The starting design was a 118-residue nanobody set against a largely helical patch of the proteic killer suppression protein. Every structure and every effect on binding described here was computed, and none was measured.

Target sequence: MIISITHKGLRQFWENDDPSLLPTAYIEKIRRILYLLNHQSPLRELQLLRRYRLHRLTGNLEDYWSLHITPNYRIIFRIVDDDVHLVNFLDYHNKKSKL

Starting nanobody: QVQLVEYGGGSVQAGGYLRLSCVASGSLSSIFYVGWYRQAPGKERELVASILDDGDTGYADSVKGRFTISRDNAKNTVYLQMNSLKPEDTAVYYCAALSSSYPSIFYWGQGTQVTVSS

Here is the predicted structure of the unmutated complex.
């Protein structure tokens, strides 16, 4: 189950169905990912969906998993005992936007 | 509520084929995920194939190239075509679904036995 979401746009989409801070073309794919993350099953369902390219991250984010939406858009999260934490949406087009 | 019933299990020789059906009592339009799972005696249940409502599919490495999942929304049915069957495919096969109305809950079928003899 999804326990926490750190990205504001994902959180308002998940909680209030407000997609206004997310890329319009990918809203339905993001919704499917959030539904798959929120069920009680382990990572195995996501692992079979090869287009999502589920993998663990290394370095500063080594406790995170990553799902591909596009080469520039990712969803990352941590998982503990089938619970999903710290769900974040990454946009590599402009990394300076976080400064 | 969604009820799922599996059909098409049986006994075949190695190298044979079977087609499983998963028939939903409700419309598939609210079901965004269907997976076929299998469980052999003394083993954990494993996911073998899945299909999303956008047509995206996934396969376990052990069945890739031999099994094909498909859905027919007009018949409220998801199929698993199983070709080139091996004795290690022997298991009870279950379909399971996630609905957008209740996305935290898997709906499970009762299962159908597949037995592959050498």
């Amino acid at each position: 189950m999804i326990i926490s979401i750190t990205h504001k746009g994902l959180r308002q989409f998940w909680e209030n169905d407000d997609p206004s801070l997310l890329p319009t073309a990918y809203i339905e794919k993001i919704r499917r990912i959030l539904y798959l993350l929120n069920h009680q099953s382990p990572l195995r369902e996501l692992q079979l969906l090869r287009r999502y390219r589920l993998h663990r991250l290394t370095g500063n984010l080594e406790d995170y998993w990553s799902l591909h939406i596009t080469p520039n858009y990712r969803i990352i999260f941590r998982i503990v005992d089938d619970d999903v934490h710290l769900v974040n949406f990454l946009d590599y087009h402009n990394k300076k936007s976080k400064l | 509520q969604v009820q799922l019933v599996e059909y098409g299990g049986g006994s075949v020789q190695a190298g044979g084929y079977l087609r499983l059906s998963c028939v939903a009592s409700g419309s598939l339009s609210s079901i965004f995920y269907v997976g076929w799972y299998r469980q052999a005696p003394g083993k954990e249940r494993e996911l073998v194939a899945s299909i999303l409502d956008d047509g995206d599919t996934g396969y376990a490495d052990s069945v890739k190239g031999r099994f094909t999942i498909s859905r027919d929304n007009a018949k409220n049915t998801v199929y698993l075509q199983m070709n080139s069957l091996k004795p290690e495919d022997t298991a009870v096969y279950y379909c399971a679904a996630l609905s957008s109305s209740y996305p935290s809950i898997f709906y499970w079928g009762q299962g159908t036995q597949v037995t592959v003899s050498s």

Residues are numbered sequentially along each chain, not by an antibody scheme. In CDR1, F32 lay against target Y35 and L36, and Y33 against target L36 and E45. CDR2 placed L52 on target L49 and Y52, while D53 and D54 formed salt bridges with target R32. CDR3 covered target Y35, N38, H39 and E45. The framework also took part: Y37 hydrogen-bonded to target E45, L47 rested on target R44, E45 and L48, and K64 sat near the like charge of target R50. Each candidate was made from the best design so far, called the parent, and compared with it.

The first candidate changed Y to F at position 59 in CDR2 and S to N at position 100 in CDR3. Y59 had grazed target L48, and S100 had rested on target Y35. Predicted affinity was lower. F59 remained marginal, and N100 drew back from Y35, suggesting that a polar amide suited that ring poorly, although the mutations were not tested separately.

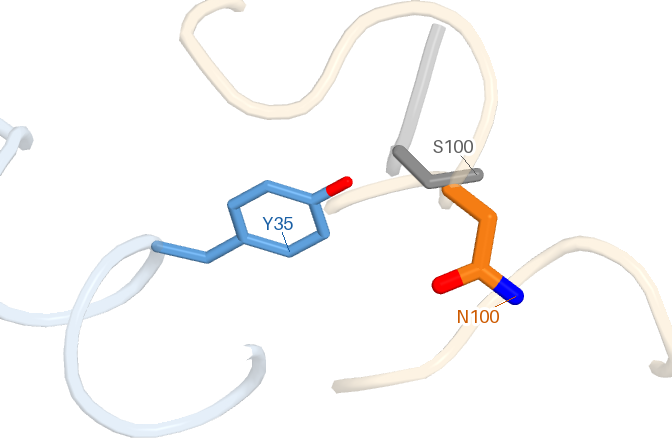
S to N at position 100 beside target Y35, with the old side chain gray, the new one orange and target residues blue. Here and below, any dashes link polar atoms that lie close in one sampled model; some don't hold up in repeat predictions, and the text doesn't count them.

Next came Y to K at position 33, where the CDR1 ring had lain against target L36 and E45. This was predicted to weaken binding greatly. K33 formed a salt bridge with E45 but left L36, and binder S100 and P103 lost their packing against target Y35. New contacts elsewhere, including a salt bridge from binder E44 to target R44, evidently did not replace the nonpolar cover.

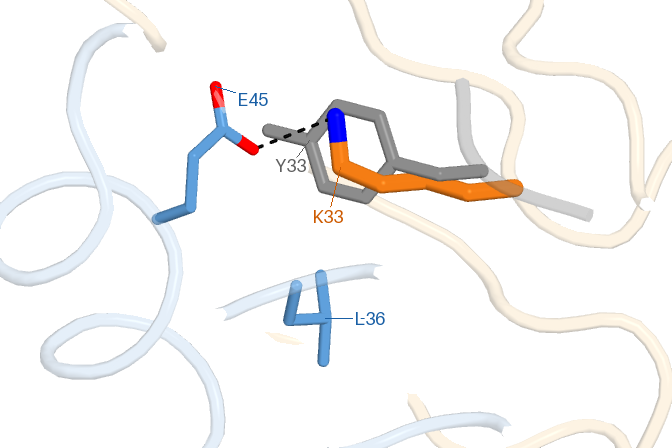
Y to K at position 33, with target L36 and E45.

The mutation D to T at position 56 replaced a CDR2 residue at the fringe of target L49, R51 and Y52. It lowered predicted affinity. T56 leaned on R51, but binder S100 slipped off target Y35 and binder F106 off target E45. Removing a negative charge near an arginine may also have been costly.

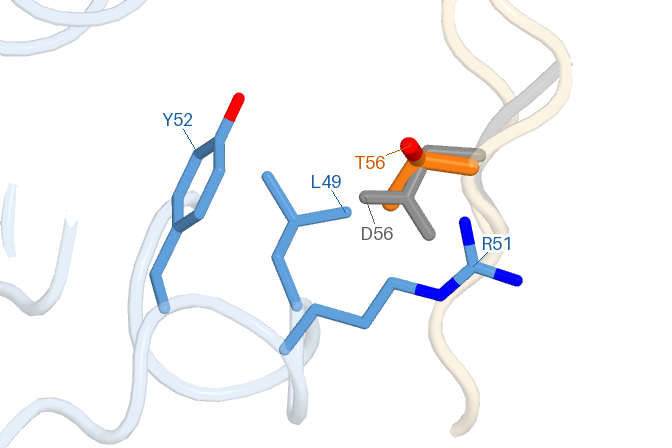
D to T at position 56, with target L49, R51 and Y52.

Another candidate combined G to S at position 58 in CDR2 with L to V at position 98 in CDR3. G58 had skimmed target L48 and L49, and L98 had lain against target H39. Predicted affinity fell sharply. The nanobody could not be placed reliably, so no contacts were available to assign blame.

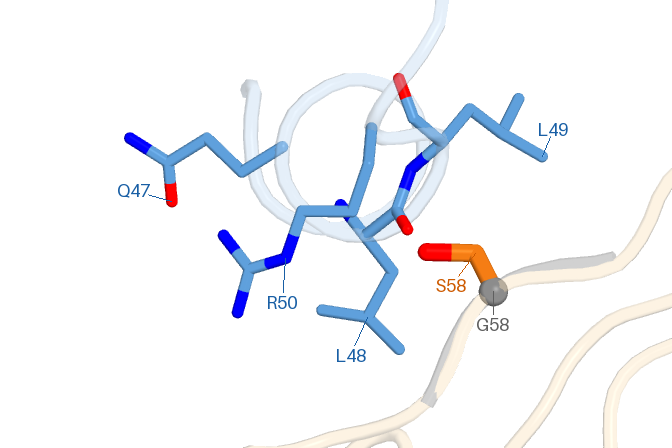
G to S at position 58, laid onto the parent's pose, with target Q47, L48, L49 and R50.

D to W at position 54 was paired with S to Y at position 104. In CDR2, D54 had been salt-bridged to target R32; in CDR3, S104 had hydrogen-bonded to target N38. Binding was predicted to be much weaker, and no dependable complex emerged. Either the lost charge or the added bulk could have been responsible.

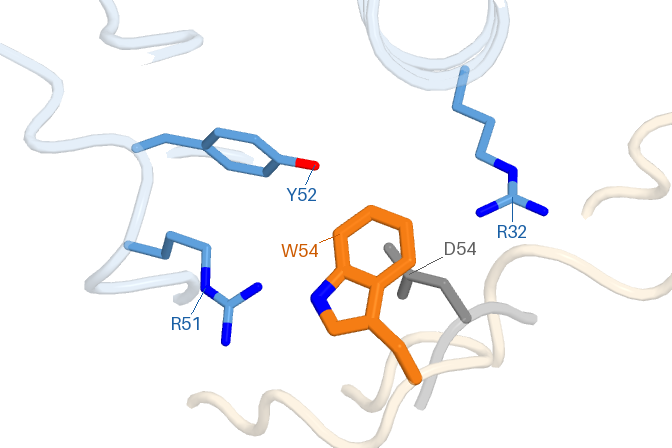
D to W at position 54, with target R32, R51 and Y52.

Y to F at position 33 was then combined with G to S at position 58. Y33 had covered target L36 and E45, while G58 had only brushed target L48 and L49. The pair was predicted to weaken binding. F33 kept the same partners and S58 settled against the leucines, but binder L52 lost target L49 and binder P103 lost target Y35, despite gains elsewhere. The missing hydroxyl or the added serine may have shifted the fit.

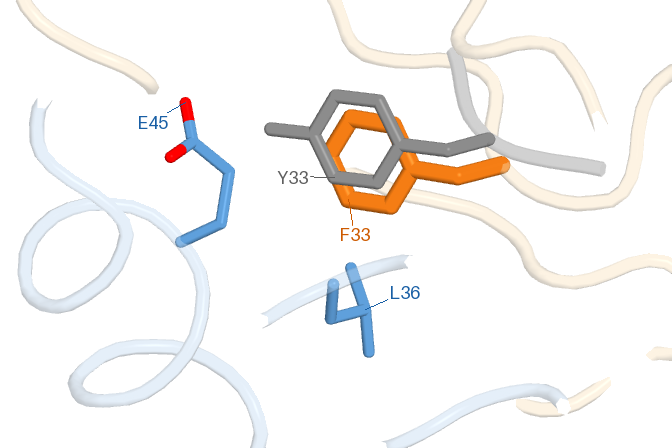
Y to F at position 33, with target L36 and E45.

A single mutation, F to Y at position 32, added a hydroxyl to the CDR1 ring lying on target Y35 and L36. Predicted affinity was far lower, with no trustworthy placement of the nanobody. The site probably lacked either room or a hydrogen-bonding partner for the hydroxyl.

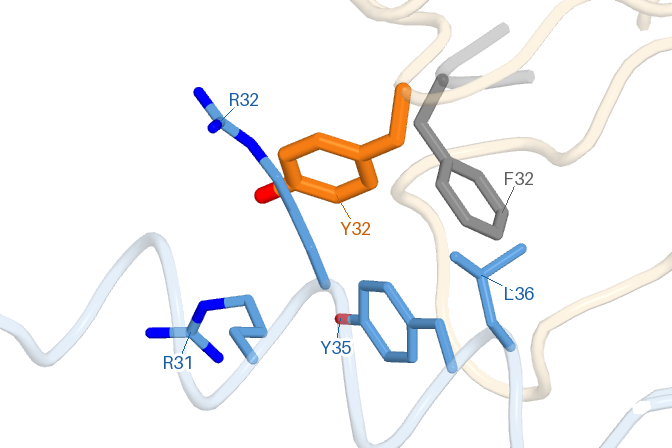
F to Y at position 32, with target R31, R32, Y35 and L36.

The starting design, still the parent, next received F to M at position 32 and S to L at position 100. Both old residues had touched target Y35, and F32 also target L36. Predicted affinity was higher, and this candidate became the parent. M32 lay against target R32 and L36, while L100 spanned target R31 and Y35 and hydrogen-bonded to Y35 through its backbone. A longer nonpolar side chain plausibly covered the ring better than serine, though the credit belonged to the pair.

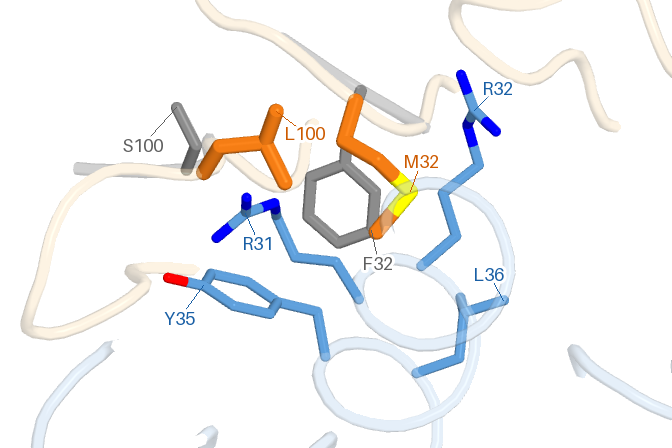
F to M at position 32 and S to L at position 100, with target R31, R32, Y35 and L36.

Three mutations followed together: M to F at position 32, L to M at position 100 and S to G at position 104. M32 had contacted target R32 and L36, L100 target R31 and Y35, and S104, in this parent, target Y35. The set was predicted to strengthen binding and was carried forward. F32 returned to Y35 and L36, M100 lay along R31 and Y35, and G104 made a backbone-to-backbone hydrogen bond with target N38. Glycine may have let the loop approach more closely. With F32 restored, the gain over the start lay in positions 100 and 104, in unknown shares.

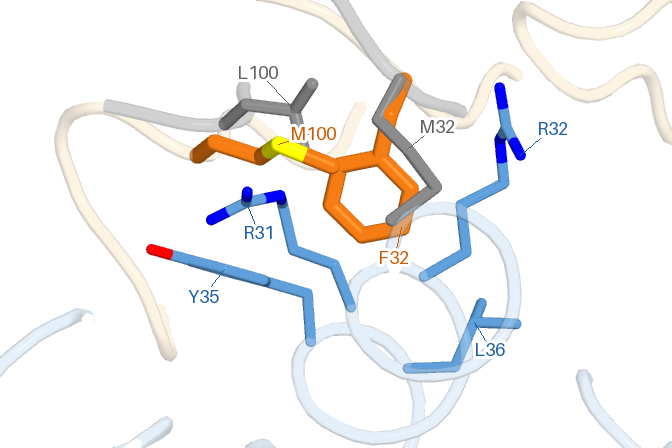
M to F at position 32 and L to M at position 100, with target R31, R32, Y35 and L36.

L to M at position 98 altered a residue that now made only glancing contact with target L36 and H39. Predicted affinity dropped. M98 reached H39, but binder D56 lost its contact with target R51. The longer side chain may have nudged the nanobody out of position.

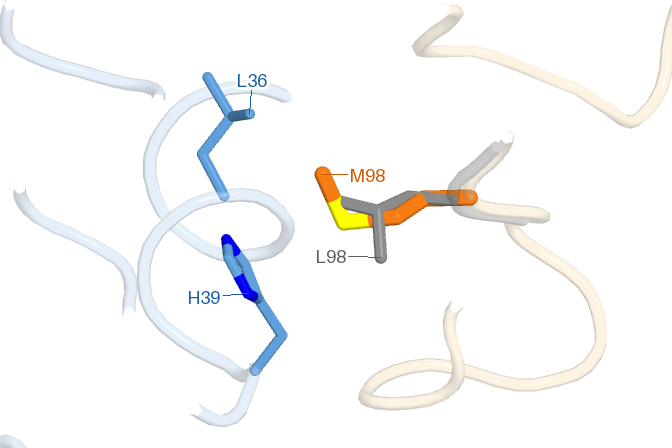
L to M at position 98, with target L36 and H39.

F to H at position 32 was tried with M to I at position 100. F32 had rested on target Y35 and L36, and M100 on target R31 and Y35. The combination was predicted to weaken binding severely, and the complex could not be modelled with confidence. A polar ring at 32 or a side chain branched near the backbone at 100 might have disturbed the cover over Y35.

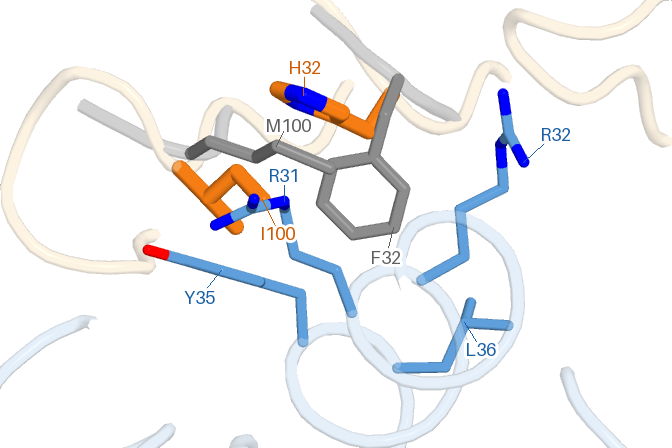
F to H at position 32 and M to I at position 100, laid onto the parent's pose, with target R31, R32, Y35 and L36.

L to T at position 98 revisited the leucine that scarcely reached target L36 and H39. Predicted affinity rose, making this the new parent. T98 both touched H39 and hydrogen-bonded to it. Binder F32 and Y33 also closed on H39, and F32 gained target R32, although the framework lost contacts with target R44 and its hydrogen bond to target E45. A short, hydroxyl-bearing side chain apparently satisfied the histidine while leaving room for CDR1. Because it was the only mutation, the gain could be assigned to it.

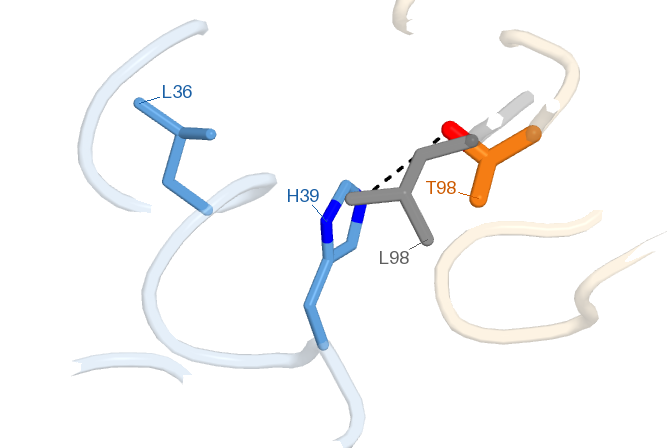
L to T at position 98, with target L36 and H39.

In CDR2, L to M at position 52 replaced a leucine seated on target L36 and L49. Binding was predicted to weaken. M52 exchanged L36 for target Y52; some contacts formed elsewhere, but binder F32 left target H39 and binder D54 no longer lay against target R32. Leucine's branched shape probably fitted this spot better.

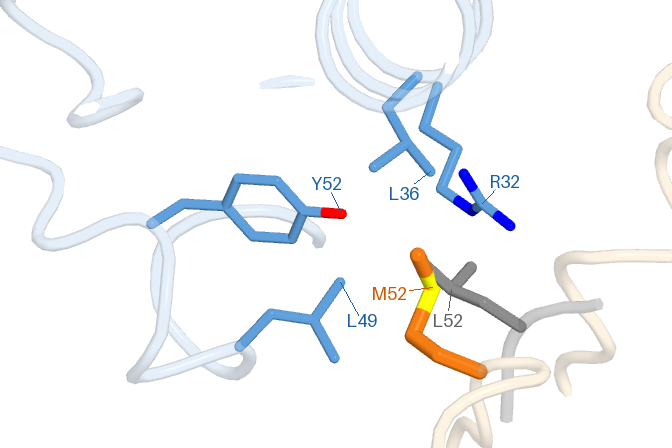
L to M at position 52, with target R32, L36, L49 and Y52.

The next candidate carried D to K at position 53 and G to I at position 104. D53 had formed a salt bridge with target R32, and G104 by now only grazed target N38. Predicted affinity was much lower, and no reliable arrangement was found. Lysine would be expected to repel R32, and isoleucine could have crowded the loop, but the two effects could not be separated.

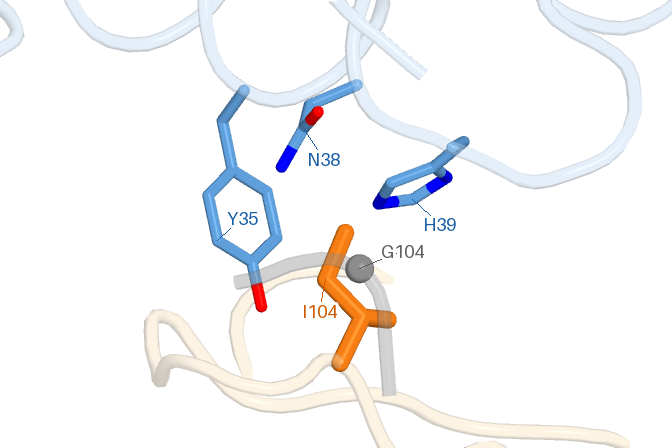
G to I at position 104, with target Y35, N38 and H39.

F to I at position 32 was joined by T to N at position 57 in CDR2. F32 had reached across target R32, Y35, L36 and H39, whereas T57 had brushed target L48 and L49. A large loss of affinity was predicted. I32 retained R32 and Y35 but missed L36 and H39, and N57 stayed peripheral. Isoleucine's shorter reach was the likelier cause, though it was not tested alone.

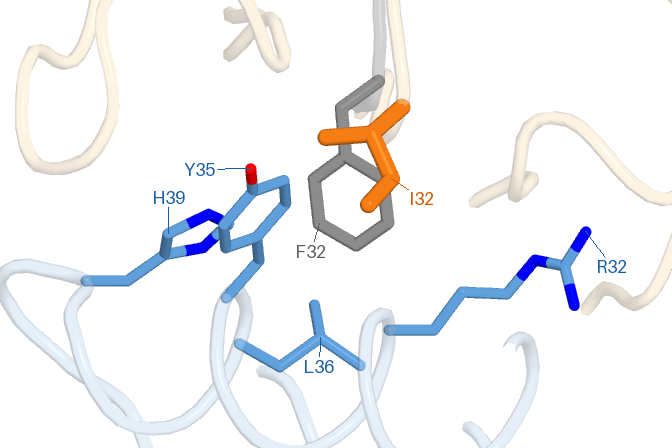
F to I at position 32, with target R32, Y35, L36 and H39.

F to D at position 32 came with S to F at position 50 in CDR2. F32 had spanned target R32, Y35, L36 and H39, and S50 had lain just within reach of target L49. These mutations were predicted to weaken binding drastically, leaving no credible complex. Burying a charge at 32 or forcing in a ring at 50 could each have been the reason.

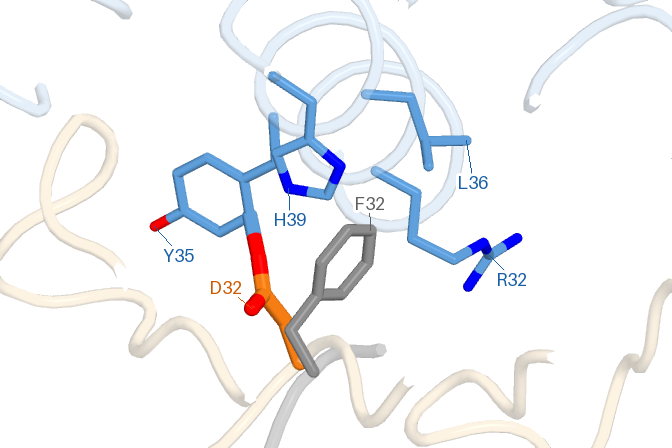
F to D at position 32, with target R32, Y35, L36 and H39.

Another candidate changed D to Y at position 54, D to Y at position 56 and T to D at position 98. D54 and D56 had been salt-bridged to target R32 and R51, respectively, and T98 hydrogen-bonded to target H39. Predicted affinity was far lower. Y54 still touched R32, Y56 lay on target L49 and R51 and hydrogen-bonded to the backbone of target R50 and R51, and D98 kept the bond to H39. Both salt bridges were gone, however, which probably outweighed the new contacts; the charge added at 98 may also have contributed.

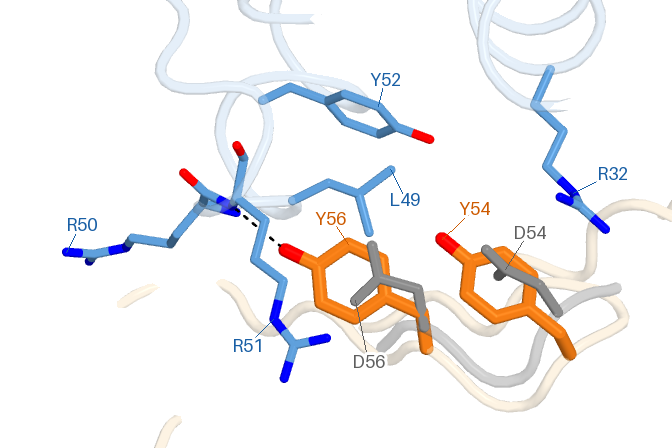
D to Y at position 54 and D to Y at position 56, with target R32, L49, R50, R51 and Y52.

Within CDR2, L to Y at position 52, D to N at position 56 and G to F at position 58 were made together. L52 had rested on target L36 and L49, D56 had paired with target R51, and G58 had skimmed target L48 and L49. Binding was predicted to weaken greatly, and the nanobody's position became uncertain. Crowding by the rings and loss of the charge were both plausible causes.

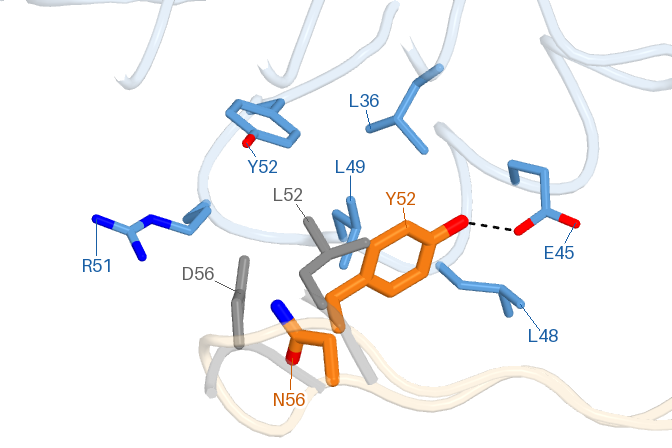
L to Y at position 52 and D to N at position 56, with target L36, E45, L48, L49, R51 and Y52.

The best design overall therefore differed from the start by L to T at position 98, S to M at position 100 and S to G at position 104, all in CDR3. Its predicted affinity was far higher than the start's, and its interface was modelled with confidence.

Final nanobody: QVQLVEYGGGSVQAGGYLRLSCVASGSLSSIFYVGWYRQAPGKERELVASILDDGDTGYADSVKGRFTISRDNAKNTVYLQMNSLKPEDTAVYYCAATSMSYPGIFYWGQGTQVTVSS

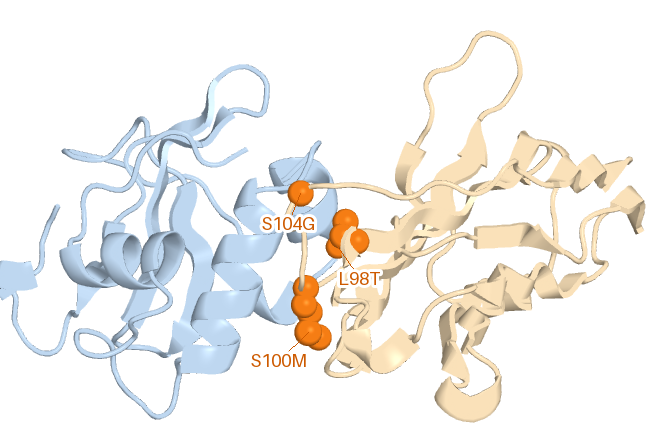
The whole final complex, with the target pale blue, the nanobody pale orange and side chains that differ from the start as orange spheres.

For this target, the predictions favored nonpolar cover over its Y35, L36 and L49, supplied by binder F32, L52, M100 and P103, with binder Y33 and F106 beside target H39. That histidine was best served by a short hydrogen-bonding threonine at binder position 98. Around this core, the target's arginines called for acidic partners: binder D53 and D54 for R32, D56 for R51 and framework D61 for R50. Glycine was favored at binder position 104, though only in combination. The clearest things to avoid were a hydroxyl on the ring at 32, lysine at 33, and methionine at 52 or 98. On the weaker evidence of combined mutations, the predictions also argued against bulky side chains at 50, 58 and 104, and against giving up the CDR2 aspartates for larger or oppositely charged residues.